# Side-chain choices in a minibinder for trigger factor

The target, trigger factor from Microbacterium (possibly a single domain of it): MASHGIDENAAFAEILERLTKKYAEVPPERIEAIVNEVRAEMSSAKVRDFVPVLAEREVKKRVKLELA

The starting minibinder, 93 residues long: SKINDNTSLTEIQRRLLRNIREETREAVKQFRKKGWSEEEIRDMLLNKGKPTIINAAIDALGLSEKLLKKYGESLEKEGEKHVEKIIEEALAQ

Backbone model:
Amino acid sequence: MASHGIDENAAFAEILERLTKKYAEVPPERIEAIVNEVRAEMSSAKVRDFVPVLAEREVKKRVKLELA
Amino acid sequence: SKINDNTSLTEIQRRLLRNIREETREAVKQFRKKGWSEEEIRDMLLNKGKPTIINAAIDALGLSEKLLKKYGESLEKEGEKHVEKIIEEALAQ
Repeated sequence: MASHGIDENAAFAEILERLTKKYAEVPPERIEAIVNEVRAEMSSAKVRDFVPVLAEREVKKRVKLELA
Repeated sequence: SKINDNTSLTEIQRRLLRNIREETREAVKQFRKKGWSEEEIRDMLLNKGKPTIINAAIDALGLSEKLLKKYGESLEKEGEKHVEKIIEEALAQ
């Protein structure tokens, strides 16, 4: 009852954990910085319910660009 | 106008469907802006996104706890009847 939508903090914690494991060759603090940047860029979005889905794809994109 | 105890269920349902259309249109716009293909958006919304859209649309009605208790389940079912068509309409635009 207390939550009709998602818990954004929990969702982003899971994203950080998954991506840190997936991209082990990238320093964890760099992955966290990218997550924080993407999250901040989406802070003004009116519809929040799909923000974590959109954010995870954007973070992956930026991490891959840094590895290229 | 605001929804209160005198607002008919028919009017509440009409506003629900308007909210579902608006929520869906905005979601599709956000996914497109971030480069998702139509097939990726369709798969996400139809397979996983329906409850999210419906719950957001119900929340946007601003129902009192009394009205939510009285009508919430029927509004979820009403949303479920229409949401797939609304998703396809939004993708066609």

The site on the target combines helical residues (M42, F50, V53, L54, R57 and E58) with loop residues (S3, H4, G5, A45, K46, V47 and D49). All structures and binding changes described here come from a computational model, not from measurement. Each variant makes one replacement in the best design so far and is compared with it.

## 1. What does T52W do in the binder's second helix?

T52W is computed to be unfavorable. Binder T52 rests against target D49 and F50, and with tryptophan there the model cannot place the binder reliably. The large indole ring probably needs more room than this position offers.

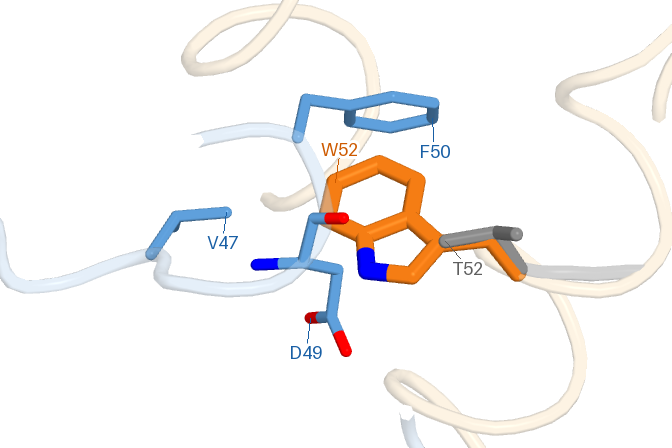
T52W overlaid on the earlier pose, with the old side chain gray, the new one orange and target V47, D49 and F50 blue. Each close-up shows one of several predicted models, with close polar atoms joined by dashes; the discussion ignores those that don't recur across predictions.

## 2. How does A27E fare in the first helix?

This replacement is computed to be unfavorable. Binder A27 lies against target F50, and the glutamate variant has no dependable predicted arrangement. A longer, charged side chain likely fits poorly where a methyl group meets an aromatic ring.

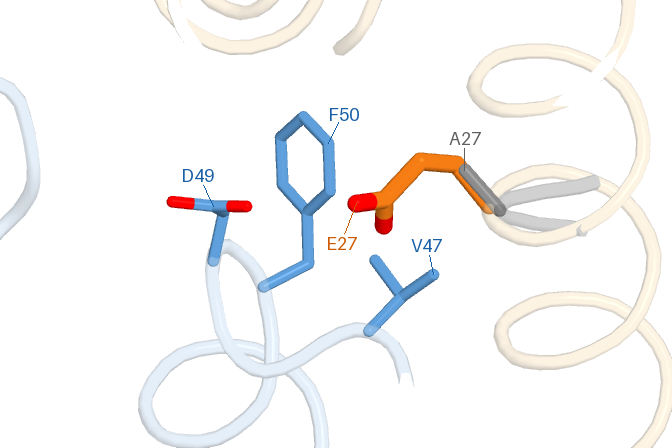
A27E overlaid on the earlier pose, beside target V47, D49 and F50.

## 3. What follows from W36E in the binder's loop?

The computed effect is unfavorable. Binder W36 spans target V53, L54 and R57. Glutamate could in principle pair with the arginine, but the model finds no convincing complex, perhaps because the broad nonpolar surface is gone.

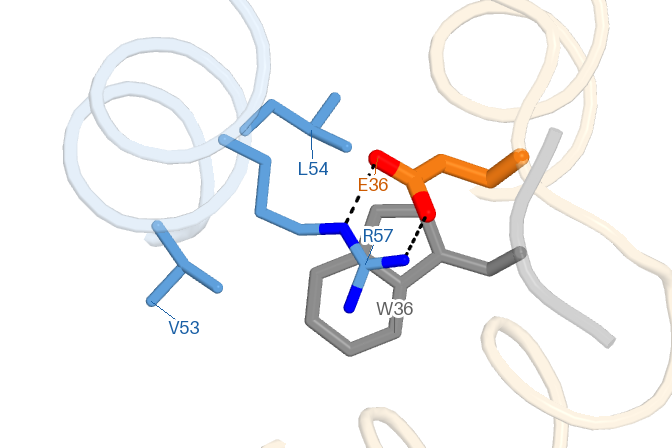
W36E with target V53, L54 and R57.

## 4. What happens with K34M in the first helix?

K34M is computed to be favorable and is carried forward. Lysine touches target L54; methionine keeps that contact and also lies against target E58. A flexible, uncharged side chain plausibly makes a better neighbor for leucine, since covering it does not mean stripping water from a charge.

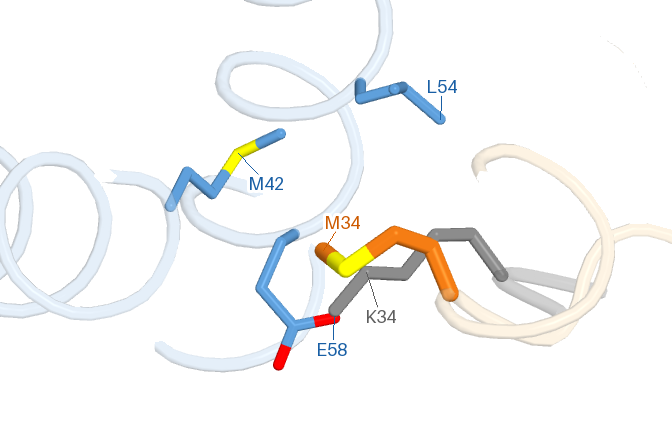
K34M with target M42, L54 and E58.

## 5. How does the second helix take D59R?

The charge reversal is computed to be favorable and joins K34M in the best design so far. Aspartate only grazes target H4, whereas arginine forms a salt bridge with target D49. The gain could come from that pairing or from removing a negative charge near an acidic residue.

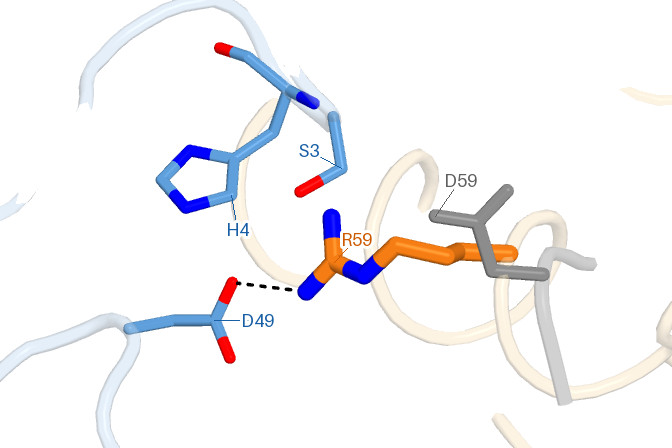
D59R with target S3, H4 and D49.

## 6. What does W36Y do in the loop?

It is computed to be strongly unfavorable. Tryptophan covers target V53, L54 and R57, while the tyrosine variant cannot be positioned with confidence. Aromatic character alone seems insufficient, as tyrosine has a smaller ring and a polar tip.

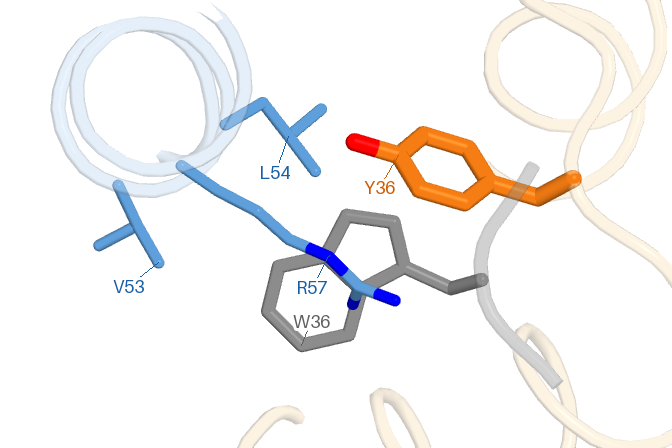
W36Y with target V53, L54 and R57.

## 7. How does F31Y fare in the first helix?

F31Y is computed to be strongly unfavorable. Binder F31 nestles among target F50, V53 and L54, and the variant's placement is uncertain. Tyrosine adds only a hydroxyl, but burying that group among nonpolar side chains without a hydrogen-bond partner could be costly.

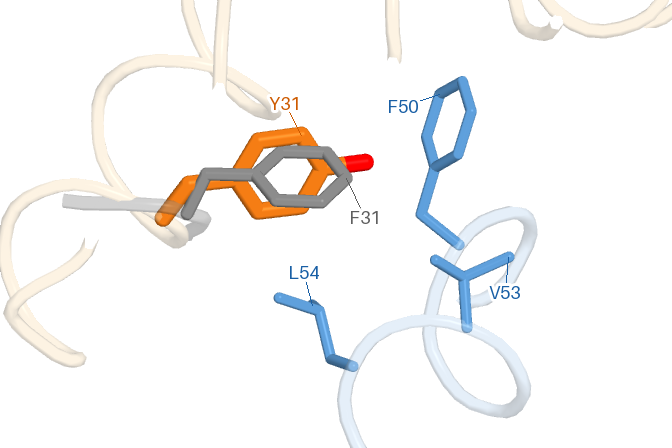
F31Y overlaid on the earlier pose, beside target F50, V53 and L54.

## 8. What follows from T52I in the second helix?

The computed result is strongly unfavorable. Like threonine, isoleucine touches target D49 and F50. Elsewhere, binder E26 loses target V47 and binder W36 loses target V53, although binder R59 gains a hydrogen bond to the backbone of target H4 and binder E23 no longer sits near the like-charged target D49.

These mixed shifts do not clearly explain so large a penalty. Together with T52W, the result suggests that this position suits a small, partly polar residue.

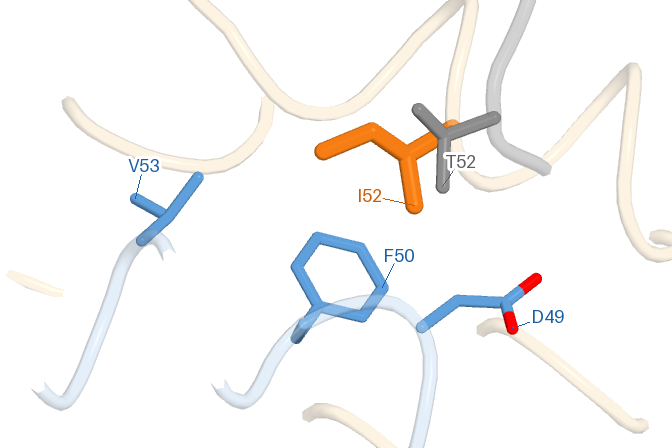
T52I with target D49, F50 and V53.

## 9. What happens with M44Y in the second helix?

M44Y is computed to be favorable, so it is kept. Both side chains contact target F50 and V53, but a flat, rigid ring may fit them more closely. The close approach of binder E23 to target D49 also disappears, which may ease repulsion.

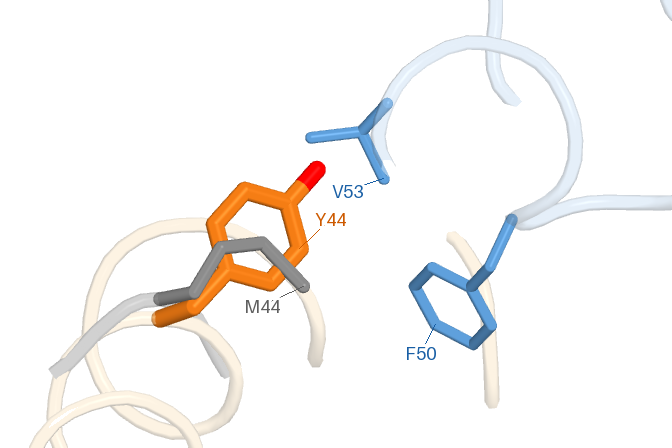
M44Y with target F50 and V53.

## 10. How does the second helix take R59S?

R59S is computed to be about neutral, and arginine stays. Arginine touches target G5 and pairs with target D49; serine makes no lasting contact, and binder E23 is again near that aspartate. Since losing the salt bridge costs so little, the earlier gain from D59R may owe more to removing the binder's aspartate than to adding arginine.

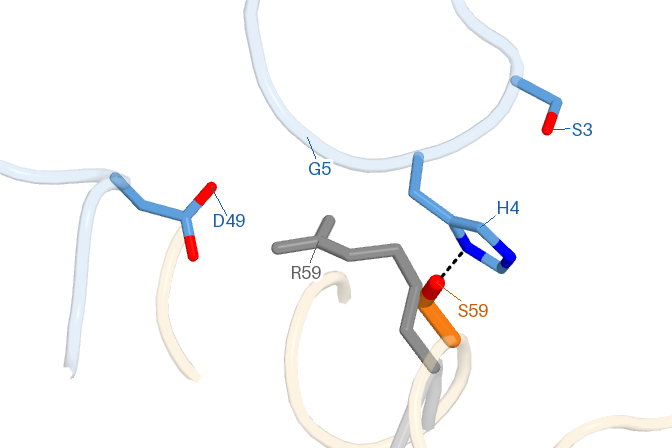
R59S with target S3, H4, G5 and D49.

## 11. What does E40S do in the second helix?

Computed binding is essentially unchanged, and the binder retains E40. Glutamate forms a salt bridge with target R57, while serine has no consistent partner. Ion pairs at a protein surface often contribute little because water competes for both charges, which may be the case here.

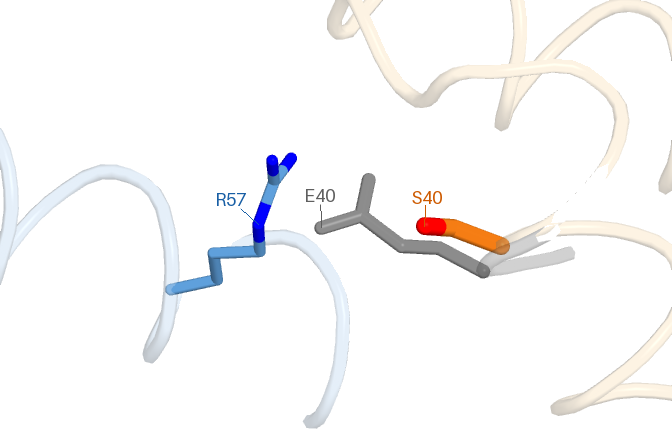
E40S with target R57.

## 12. How does E23I fare in the first helix?

This replacement is computed to be favorable and is carried forward. Glutamate only brushes target V47, whereas isoleucine settles against it. A branched hydrocarbon is a natural match for valine, which likely explains the gain. Charge relief is a less certain cause, because binder E23 is not close to target D49 in the design being compared.

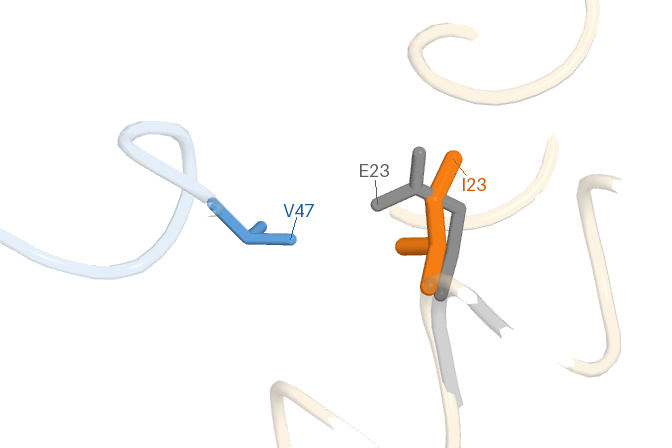
E23I with target V47.

## 13. What follows from G49Y in the second helix?

G49Y is computed to be unfavorable. Binder G49 hardly reaches target F50. The new tyrosine contacts target F50 and V53, but binder Y44 loses its own contact with F50. The two tyrosines appear to compete for one patch, so the added ring may disturb a better existing fit.

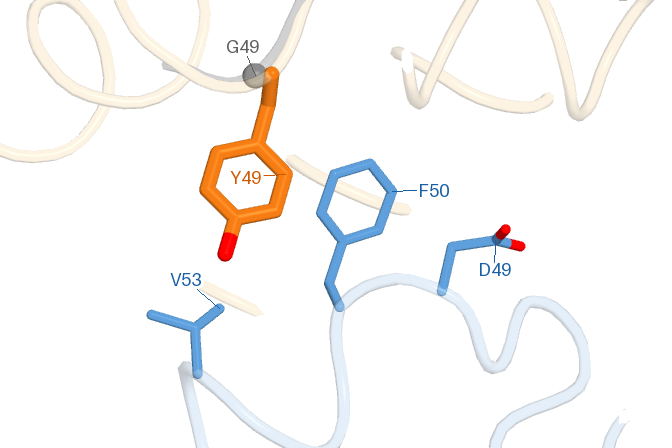
G49Y with target D49, F50 and V53.

## 14. What does W36Y do in the loop with M44Y/E23I present?

Here too it is computed to be strongly unfavorable. This time the model does place the variant: tyrosine keeps tryptophan's contacts with target L54 and R57 but loses target V53. That supports the idea that the larger indole is needed to span this surface.

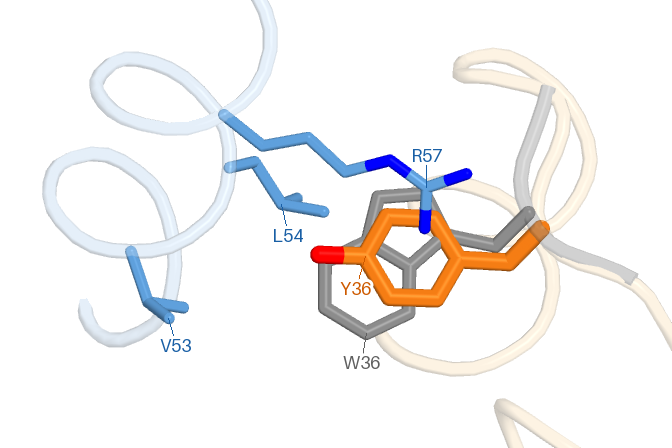
W36Y with target V53, L54 and R57.

## 15. How does the first helix take A27Y?

The computed effect is strongly unfavorable. Alanine touches only target F50, while tyrosine also reaches target V47 and hydrogen-bonds to target D49. However, binder I23 loses target V47 and binder R59 loses target G5. As with A27E, extra bulk probably disrupts a close fit, whatever the new side chain gains for itself.

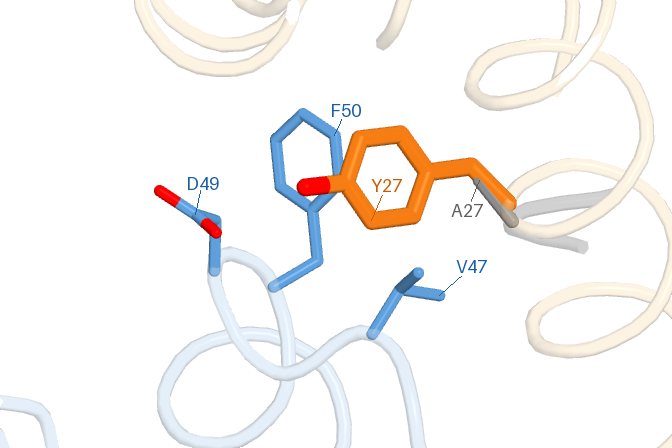
A27Y with target V47, D49 and F50.

## 16. What happens with Q30V in the first helix?

Q30V is computed to be unfavorable. Glutamine hydrogen-bonds to the backbone of target V47. Valine instead touches target L54, and binder M34 picks up target M42. The added nonpolar contact apparently does not make up for losing a directional bond to the target's loop.

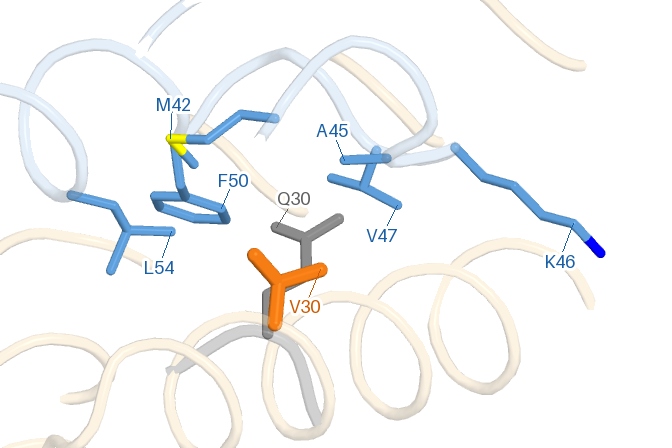
Q30V with target M42, A45, K46, V47, F50 and L54.

## The final design and what the target wants

The best design overall carries E23I/K34M/M44Y/D59R, and its computed binding is far more favorable than that of the start, with a confidently predicted interface.

Its sequence: SKINDNTSLTEIQRRLLRNIREITREAVKQFRKMGWSEEEIRDYLLNKGKPTIINAAIRALGLSEKLLKKYGESLEKEGEKHVEKIIEEALAQ

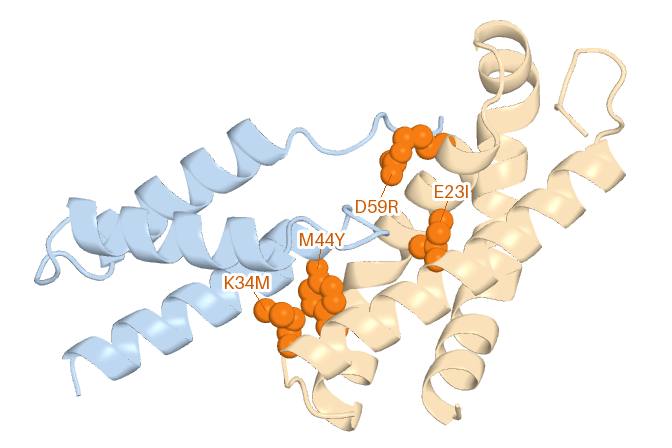
The final complex, with the target pale blue, the binder pale orange and side chains that differ from the start as orange spheres.

The predictions favor close, largely nonpolar coverage of target V47, F50, V53 and L54. Binder A27, F31, Y44, L45, T52 and I53 surround target F50, although L45 and I53 are untested. On the binder, the model prefers phenylalanine at 31, tryptophan at 36 and tyrosine at 44, with hydrophobic side chains in place of charges at 23 and 34. It also favors small residues at 27, 49 and 52, and a glutamine at 30 that can hydrogen-bond to the target backbone.

The salt bridges from binder positions 40 and 59 appear dispensable, though aspartate at 59 is disfavored. The predictions argue against adding a hydroxyl at 31, shrinking the ring system at 36, or enlarging the small residues, where new contacts can come at the expense of existing ones.